# Fitting a nanobody to a calponin-homology domain of fimbrin-3

A binder for this site faced a mixed chemical problem. The surface combined aliphatic and aromatic side chains on helices with charged groups and loop backbone, and burying such polar groups is costly unless they find new partners. The target was a calponin-homology domain of fimbrin-3 from Arabidopsis thaliana, and the binder was a nanobody. Every structure and outcome described here was computed from models of the complex, and none was measured.

Target sequence: DMTDSEIISWANRKVRIMGRKSQIESFKDKSLSSGLFFLDLLWAVEPRVVNWNLVTKGESDDEKRLNATYIVSVARKLGCSVFLLPEDIVEVNQKMILILTASIMYWSL

Starting nanobody sequence: QVQLVESGGGLVQAGGSLRLSCAASRRTPVLVAMAWFRQAPGKEREFVAKIKWMRGITTYGDSVKGRFTISRDKGKNTVYLQMDSLKPEDTAVYYCAADYLEAVGLSVKLTDYWGQGTQVTVSS

Here is the predicted structure of the unmutated complex.
Amino acid sequence: DMTDSEIISWANRKVRIMGRKSQIESFKDKSLSSGLFFLDLLWAVEPRVVNWNLVTKGESDDEKRLNATYIVSVARKLGCSVFLLPEDIVEVNQKMILILTASIMYWSL
Amino acid sequence: QVQLVESGGGLVQAGGSLRLSCAASRRTPVLVAMAWFRQAPGKEREFVAKIKWMRGITTYGDSVKGRFTISRDKGKNTVYLQMDSLKPEDTAVYYCAADYLEAVGLSVKLTDYWGQGTQVTVSS
């Protein structure tokens, strides 16, 4: 069994090792609503799965929703069985973000 | 909750083939792996084969390598075990198992679920 802090440590290290700068301190981190951390993480575990031309700055509500929708699409393409909605990312639903991050971790192992 | 339904067991002559199936329900969050185990009378349960669900990576027990093949249909949440070149030593109850990732509070947990088993009998 893994705590949220262990999963966060893993995710931050994975992103950093692959040369990206984003990080989070908790699954309540409001910066998660932009979707950029998850796109960095997805790219870090499988670079071929993220097309950066499809990624917005994540600043406006529309931009956040576009990134979140893209994240859900990429996660499903990787074969994750997470029932995730774009709103879970935009609104920073802690439980759904925890399970998404853990699913990505288990995909990469 | 997650329910595992096995099918395909039966009686077969040595040298024959059987295909086992196990369907997992889709009511729980993230399926991570499915596996087959077997237990012959008077023996400990033995690992047969495993498939990592998301990437399809397979692992086999030494006693079945080269004769058995595990595969999956992701759309049906179903795992299969193709058993070829069967020997009397393969006689056992075969169990399907599935590992699910579940969020519990602020942590995640791997929970394993088990089917009731299906009998495979290989006559000499």
């Amino acid at each position: 069994d893994m705590t949220d802090s262990e999963i966060i440590s893993w995710a931050n290290r994975k992103v950093r090792i692959m040369g990206r700068k984003s990080q989070i301190e908790s699954f309540k981190d409001k910066s998660l609503s932009s979707g950029l951390f998850f796109l960095d993480l997805l790219w870090a575990v499988e670079p071929r799965v993220v097309n950066w031309n499809l990624v917005t700055k994540g600043e406006s509500d529309d931009e956040k929703r576009l990134n979140a929708t893209y994240i859900v699409s990429v996660a499903r393409k990787l074969g994750c069985s997470v029932f995730l909605l774009p709103e879970d990312i935009v609104e920073v639903n802690q439980k759904m973000i925890l399970i998404l991050t853990a699913s990505i971790m288990y995909w990469s192992l | 909750q997650v329910q595992l339904v096995e099918s395909g067991g039966g009686l077969v002559q040595a040298g024959g083939s059987l295909r086992l199936s196990c369907a997992a329900s889709r009511r729980t969050p993230v399926l991570v792996a499915m596996a087959w185990f077997r237990q012959a009378p008077g023996k400990e349960r033995e690992f047969v084969a495993k498939i990592k669900w998301m990437r399809g990576i397979t692992t086999y027990g030494d006693s079945v390598k080269g004769r058995f093949t595990i595969s999956r249909d992701k759309g049906k949440n179903t795992v299969y075990l193709q058993m070829d070149s069967l020997k009397p030593e393969d006689t056992a109850v075969y169990y399907c198992a599935a590992d699910y990732l579940e969020a519990v509070g602020l942590s995640v947990k791997l929970t394993d679920y088990w089917g009731q088993g299906t009998q495979v009998t290989v006559s000499s």

Residues are numbered sequentially along each chain, without an antibody numbering scheme, and CDR1, CDR2 and CDR3 are the nanobody's variable loops. A script chose the replacements, always in the binder, and applied each set to the best design so far.

## Design 1: Arg55Lys/Leu101Pro

In the starting binder, Arg55 of CDR2 lay against target Trp107 and hydrogen-bonded to its backbone, while Leu101 of CDR3 rested on target Ile99, Ala102 and Tyr106. Replacing both was predicted to destabilize the complex severely.

No reliable binding arrangement emerged. Lysine lacks arginine's broad guanidinium group, and proline restricts the backbone while offering less nonpolar surface than leucine, so either replacement could have been responsible.

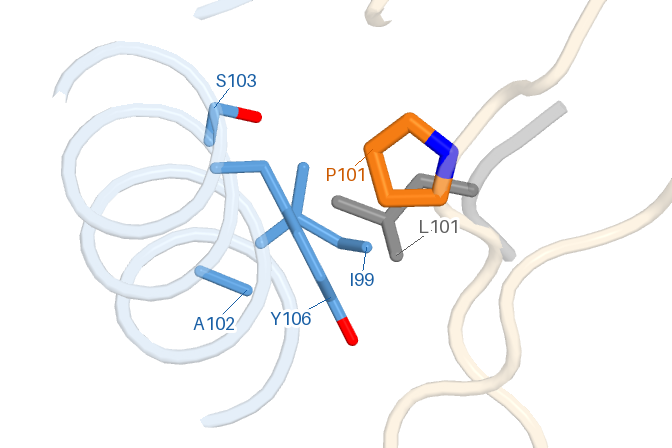
Leu101Pro beside target Ile99, Ala102, Ser103 and Tyr106, with the old side chain in gray, the new one in orange and target residues in blue. Throughout, dashed lines are the polar contacts of just the one model drawn; a bond that most other predictions lack is treated as absent in the text.

## Design 2: Lys109Phe

Lys109, in the binder's CDR3, lay against target Asp1. With phenylalanine there, predicted affinity fell below that of the starting design.

The ring still touched Asp1, but binder Leu101 lost contact with target Ile99. A positive side chain probably suited the acidic neighbor better than a nonpolar ring did.

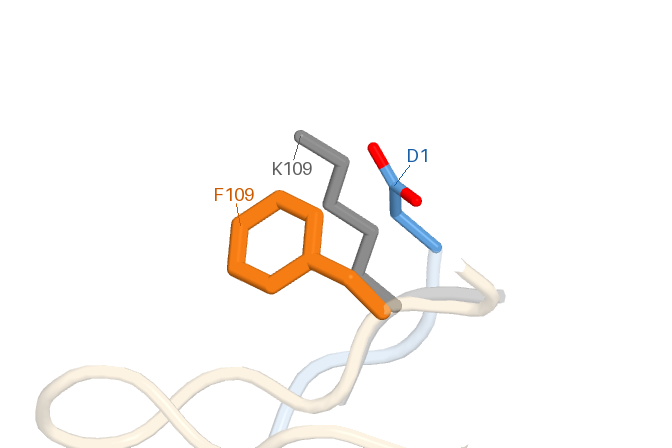
Lys109Phe beside target Asp1.

## Design 3: Lys52Tyr/Leu106Thr/Ser107Thr

Binder Lys52, in CDR2, only grazed target Leu109. In CDR3, Leu106 shared a backbone hydrogen bond with target Asp4, and Ser107 brushed target Met2, Thr3, Asp4 and Leu98. The triple replacement was predicted to bind far worse than the start.

The nanobody could not be placed with confidence. Adjacent threonines, which branch close to the backbone, may have distorted CDR3, or tyrosine may have been too bulky at position 52.

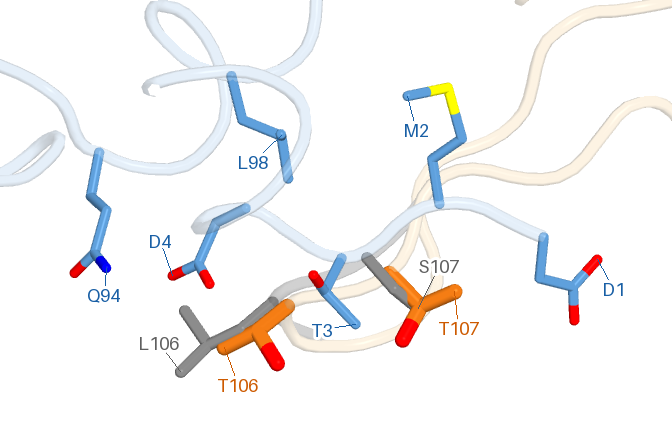
Leu106Thr/Ser107Thr near target Asp1 through Asp4, Gln94 and Leu98.

## Design 4: Arg55Tyr

This design changed only binder Arg55, which both lay against target Trp107 and bonded to its backbone. The replacement was predicted to be very harmful.

It left no trustworthy model of the contacts, but it did isolate position 55 as sensitive. Tyrosine can stack on another ring, yet it probably could not match the reach and geometry that let arginine also donate a hydrogen bond.

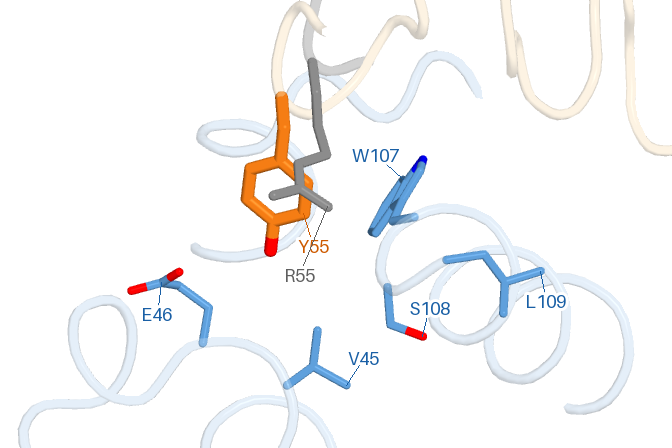
Arg55Tyr with target Val45, Glu46, Trp107, Ser108 and Leu109.

## Design 5: Arg26Gln/Lys52Met/Val108Ala

Binder Arg26, in CDR1, had no consistent partner, and Lys52 just reached target Leu109. Val108 of CDR3 paired its backbone with target Met2 and set its side chain among target Ile7, Leu98 and Ala102. Predicted affinity fell steeply with the three replacements.

The binding geometry became uncertain. Alanine plausibly left the nonpolar patch underfilled, although the other changes, each removing a positive charge, may have contributed.

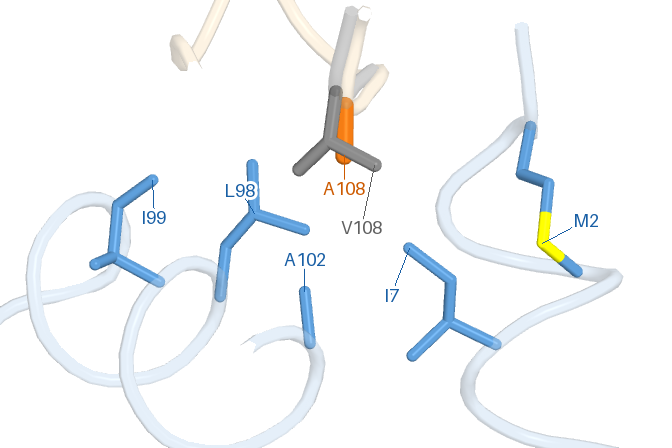
Val108Ala among target Met2, Ile7, Leu98, Ile99 and Ala102.

## Design 6: Met54Gln/Gly105Ser

Met54 of the binder's CDR2 rested on target Gly79, Cys80 and Trp107, while Gly105 of CDR3 skimmed target Leu98. By the score, this design was far inferior, and the start remained the best design so far.

There was no dependable complex to inspect. Glutamine may have put a polar amide where nonpolar packing was preferred, or serine may have hindered a turn that needed glycine's flexibility.

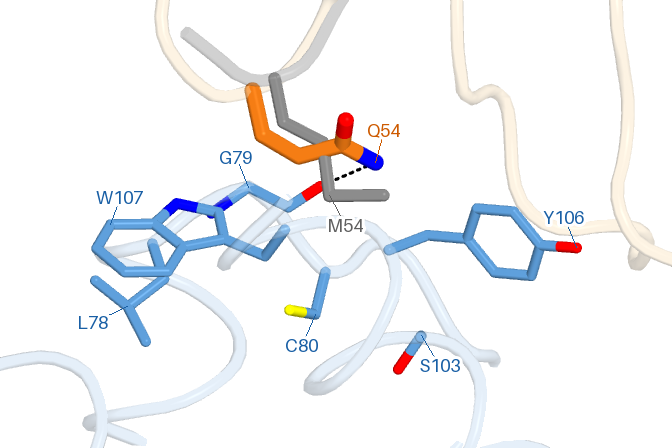
Met54Gln near target Gly79, Cys80, Tyr106 and Trp107.

## Design 7: Met54Phe/Leu106Asn/Ser107Met

Binder Met54 touched target Gly79, Cys80 and Trp107. Binder Leu106 held target Asp4 through the backbone, and neighboring Ser107 made only glancing contacts. Together the replacements were predicted to stabilize the complex, and all three were carried forward.

Phe54 kept methionine's partners and added target Ser103 and Tyr106. Asn106 retained the backbone bond and also settled against Asp4, while Met107 lay along target Asp1 and Thr3. Broader packing in both loops apparently outweighed the lost contact between binder Leu101 and target Ile99, though no single replacement could be credited.

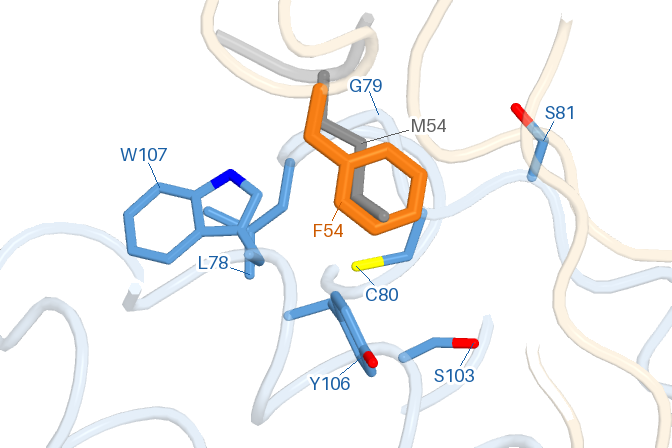
Met54Phe with target Gly79, Cys80, Ser103, Tyr106 and Trp107.

## Design 8: Phe54Tyr/Leu101Ile

Binder Phe54 now spanned target Gly79, Cys80, Ser103, Tyr106 and Trp107, and binder Leu101 touched target Ala102 and Tyr106. The pair of replacements was predicted to be harmless but no real help, so design 7 was retained.

Tyr54 lost target Ser103, whereas Ile101 gained target Ile99. Elsewhere, binder Ala103 reached target Leu98, and binder Leu110 traded its contact with target Tyr106 for a backbone hydrogen bond to Asp1. These conservative changes seemed to produce offsetting gains and losses.

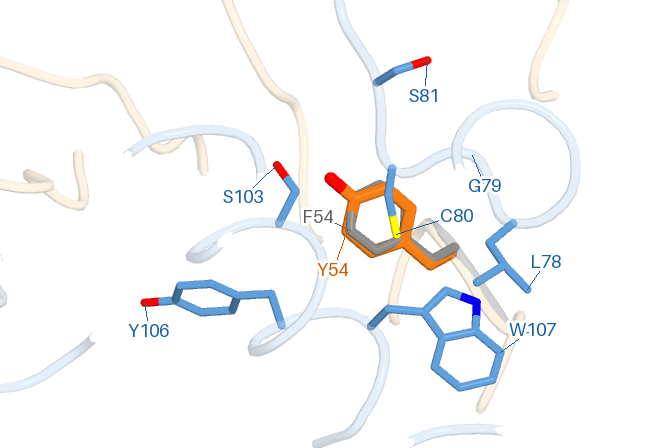
Phe54Tyr near target Gly79, Cys80, Ser103, Tyr106 and Trp107.

## Design 9: Leu101Trp/Glu102Ile/Leu110Phe

All three positions lay in CDR3. Leu101 contacted target Ala102 and Tyr106, Glu102 grazed target Ile99, and Leu110 leaned on the same tyrosine. The new design was predicted to bind far worse than design 7.

No convincing placement was found. Two larger rings may have crowded the space around target Tyr106, and exchanging glutamate for isoleucine could also have altered the loop.

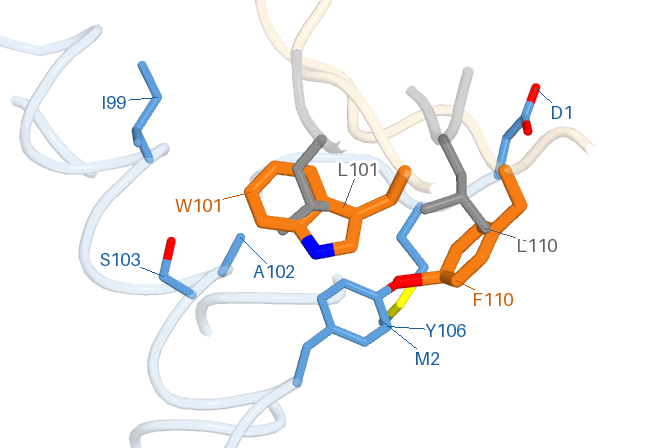
Leu101Trp/Leu110Phe with target Asp1, Met2, Ile99, Ala102 and Tyr106.

## Design 10: Thr28Asp/Val30Pro/Phe54Ser

In the binder's CDR1, Thr28 brushed target Phe83 and Val30 rested on target Val82. Binder Phe54 bridged the target's Gly79 loop and the helix bearing Trp107. Predicted affinity fell relative to design 7.

Asp28 packed against Phe83 and Pro30 met target Ile99, but Ser54 kept only faint contact with target Leu78, Gly79 and Trp107. Losing the ring's broad surface was the likeliest cause, although the CDR1 replacements were not tested separately.

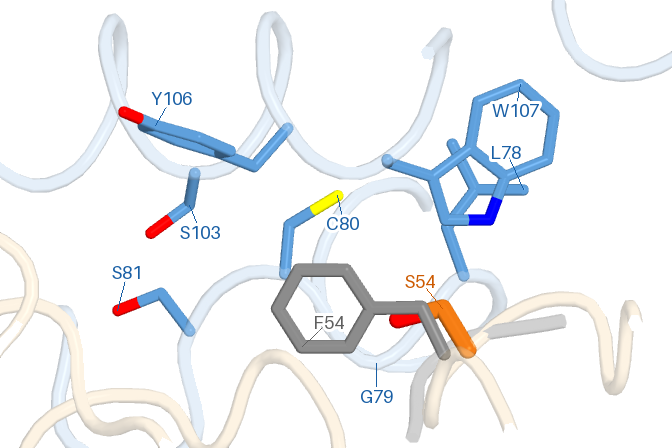
Phe54Ser near target Leu78, Gly79, Cys80, Tyr106 and Trp107.

## Design 11: Val30Phe/Asn106Leu

Binder Val30 sat against target Val82, and binder Asn106 met target Asp4 through both packing and a backbone hydrogen bond. The replacements were predicted to destabilize the complex greatly.

The resulting model was too uncertain to assign contacts. Leucine at 106 had allowed a defined complex in the starting design, which cast suspicion on the bulky ring at 30, but losing asparagine may also have mattered.

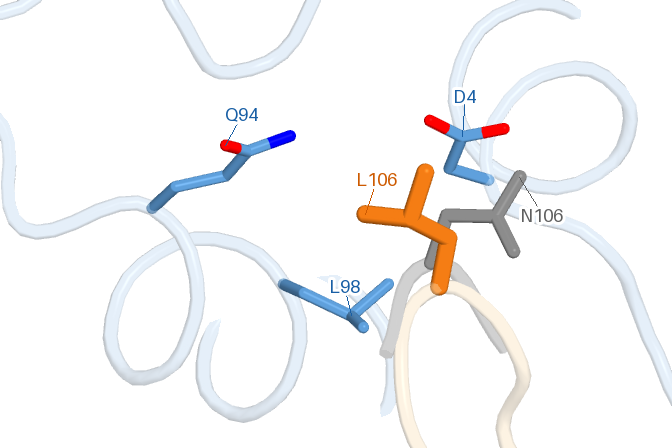
Asn106Leu beside target Asp4, Gln94 and Leu98.

## Design 12: Lys52Trp/Arg55Ile

In design 7, binder Lys52 hydrogen-bonded to the backbone of target Leu109. Binder Arg55 did likewise with target Trp107 and Ser108 while lying against the tryptophan. Replacing both proved far inferior by the score.

The nanobody had no well-defined position. Backbone carbonyls exposed at the end of a helix tend to favor positive hydrogen-bond donors, and these largely nonpolar replacements probably served them poorly.

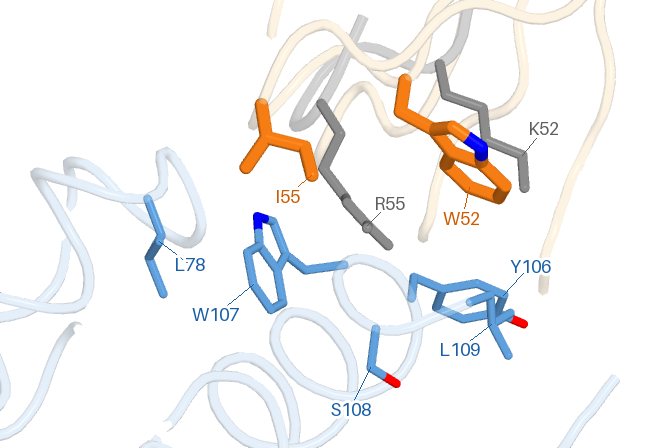
Lys52Trp/Arg55Ile with target Leu78 and Tyr106 through Leu109.

## Design 13: Leu110Lys

Leu110, in the binder's CDR3, leaned on target Tyr106. Lysine here was predicted to be helpful, making this the best design so far.

Lys110 preserved the tyrosine contact and added a backbone hydrogen bond to target Asp1. Its long hydrocarbon stem could stand in for leucine, and its charge may have complemented the nearby aspartate. Because nothing else was replaced, the predicted gain belonged to this change.

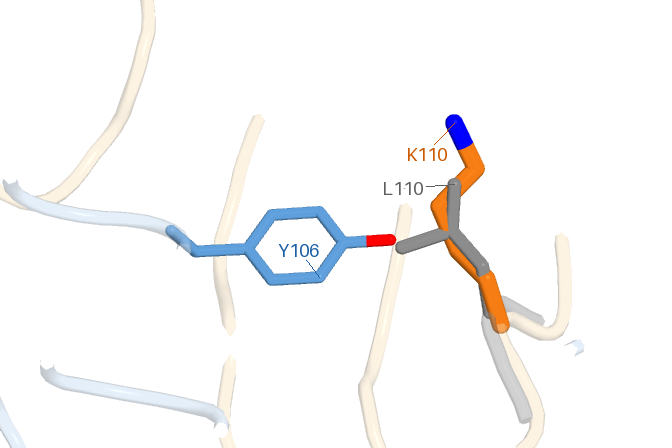
Leu110Lys beside target Tyr106.

## Design 14: Lys52Asn

Binder Lys52 reached from CDR2 to hydrogen-bond with the backbone of target Leu109. With asparagine, the nanobody was predicted to bind worse than design 13.

Asn52 lost that bond and merely grazed target Tyr106. Binder Phe54 also lost target Ser81 and Ser103, and the binder's framework residue Lys74 lost its hydrogen bond to the backbone of target Gly79. Asparagine, though polar, was probably too short, and CDR2 may have shifted as a result.

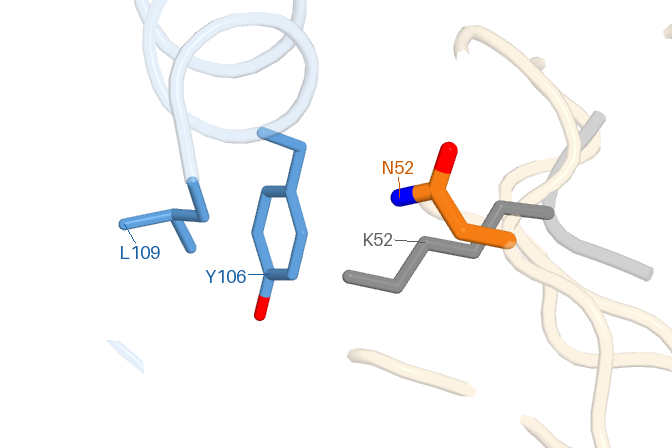
Lys52Asn near target Tyr106 and Leu109.

## Design 15: Phe54Met/Asn106Leu/Met107Ser

These replacements restored three starting residues while keeping Lys110. Binder Phe54 had covered target Gly79 through Ser81, Ser103, Tyr106 and Trp107, while binder Asn106 and Met107 had lined target Asp1, Thr3 and Asp4. Predicted affinity fell sharply against design 13.

Met54 missed target Ser81 and Tyr106, Leu106 kept only the backbone bond, and Ser107 made just marginal contacts. Binder Lys74 also lost its bond to target Gly79. The thinner interface supported the value of the trio from design 7, again without separating its members.

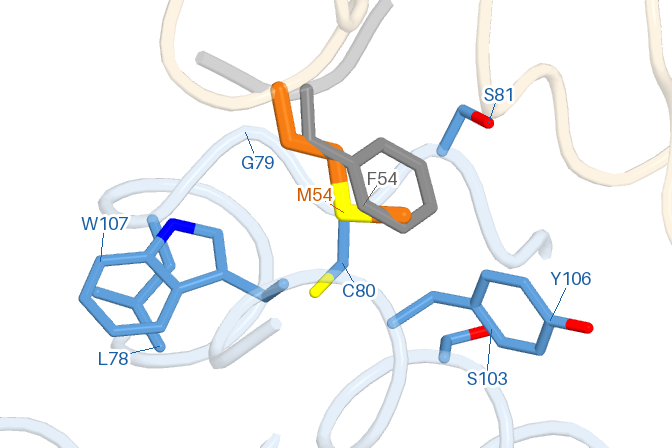
Phe54Met with target Gly79, Cys80, Ser81, Ser103, Tyr106 and Trp107.

## Design 16: Arg27Asp/Val108Ile

Arg27 of the binder's CDR1 lightly touched target Phe83. Binder Val108 paired its backbone with target Met2 and nestled among target Ile7, Leu98, Ile99 and Ala102. Predicted affinity rose above that of design 13, and both replacements were kept.

Asp27 only brushed target Ser81, and Ile108 had the same partners as valine, so the contacts did not explain the gain. Isoleucine's extra carbon may have filled the patch better, or the charge reversal at 27 may have helped.

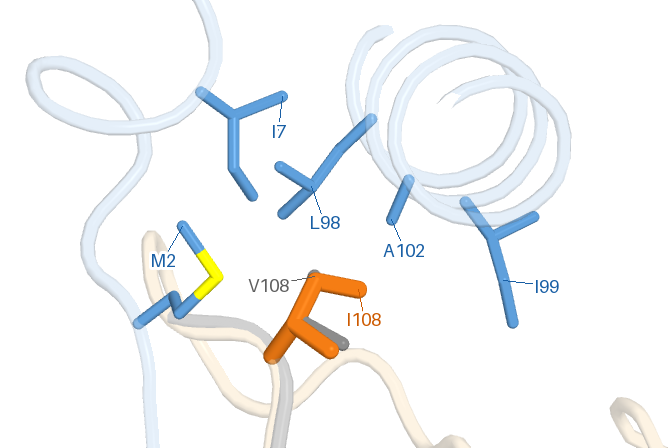
Val108Ile among target Met2, Ile7, Leu98, Ile99 and Ala102.

## Design 17: Phe54Met/Leu101Pro/Met107Ser

Binder Phe54 still bridged the target's Gly79 loop and Trp107 helix. In CDR3, Leu101 touched target Ala102 and Tyr106, and Met107 lay on target Met2 and Thr3. The combination was predicted to be very harmful relative to design 16 and was dropped.

No credible complex resulted. Met54 and Ser107 had permitted a defined interface before, whereas neither design containing Pro101 had one. Proline was therefore a reasonable suspect, though it was never tried alone.

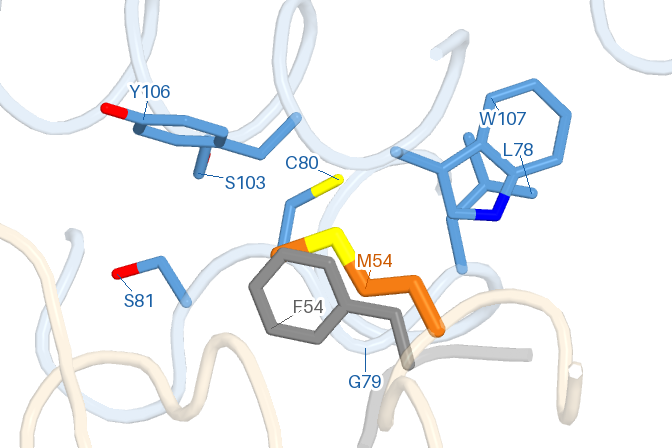
Phe54Met near target Leu78 through Ser81, Ser103, Tyr106 and Trp107.

## The resulting nanobody and the target's preferences

Design 16 was the best overall, carrying Arg27Asp/Met54Phe/Leu106Asn/Ser107Met/Val108Ile/Leu110Lys. It was predicted to bind far better than the start, and its interface was modelled with confidence.

Final nanobody sequence: QVQLVESGGGLVQAGGSLRLSCAASRDTPVLVAMAWFRQAPGKEREFVAKIKWFRGITTYGDSVKGRFTISRDKGKNTVYLQMDSLKPEDTAVYYCAADYLEAVGNMIKKTDYWGQGTQVTVSS

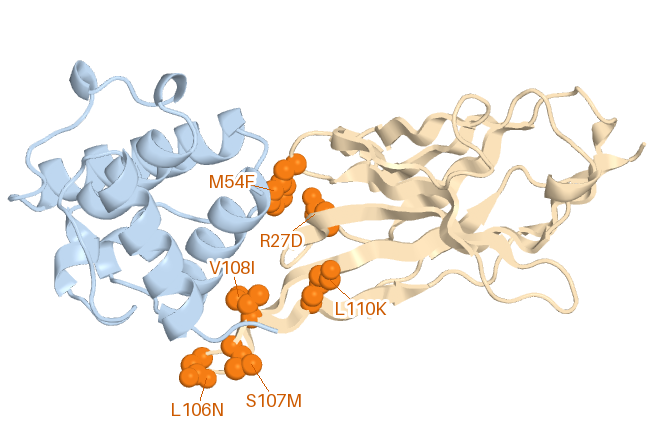
The whole final complex, with the target in pale blue, the binder in pale orange and the side chains that differ from the start as orange spheres.

In CDR2, the predictions favored an aromatic ring at binder position 54, between the target's Gly79 loop and the helix bearing Tyr106 and Trp107. Phenylalanine served, and tyrosine appeared tolerated. Long, positive donors flanked it, with binder Lys52 and Arg55 reaching the backbone at the target's C-terminal end. Binder Val30, Val32 and Lys74 added supporting contacts.

In CDR3, the favored designs ran their backbone alongside target Asp1 through Asp4, with binder Asn106 and Met107 adding packing and lysines at 109 and 110 sitting near Asp1. They placed medium-sized aliphatic side chains at binder positions 101 and 108, against the nonpolar helical surface around target Ala102.

Single replacements argued against asparagine at binder position 52, tyrosine at 55 and phenylalanine at 109. With less certainty, because the changes came in groups, the predictions also disfavored serine or glutamine at 54, alanine at 108, proline at 101, threonines at 106 and 107, and large rings at 30, 101 or 110.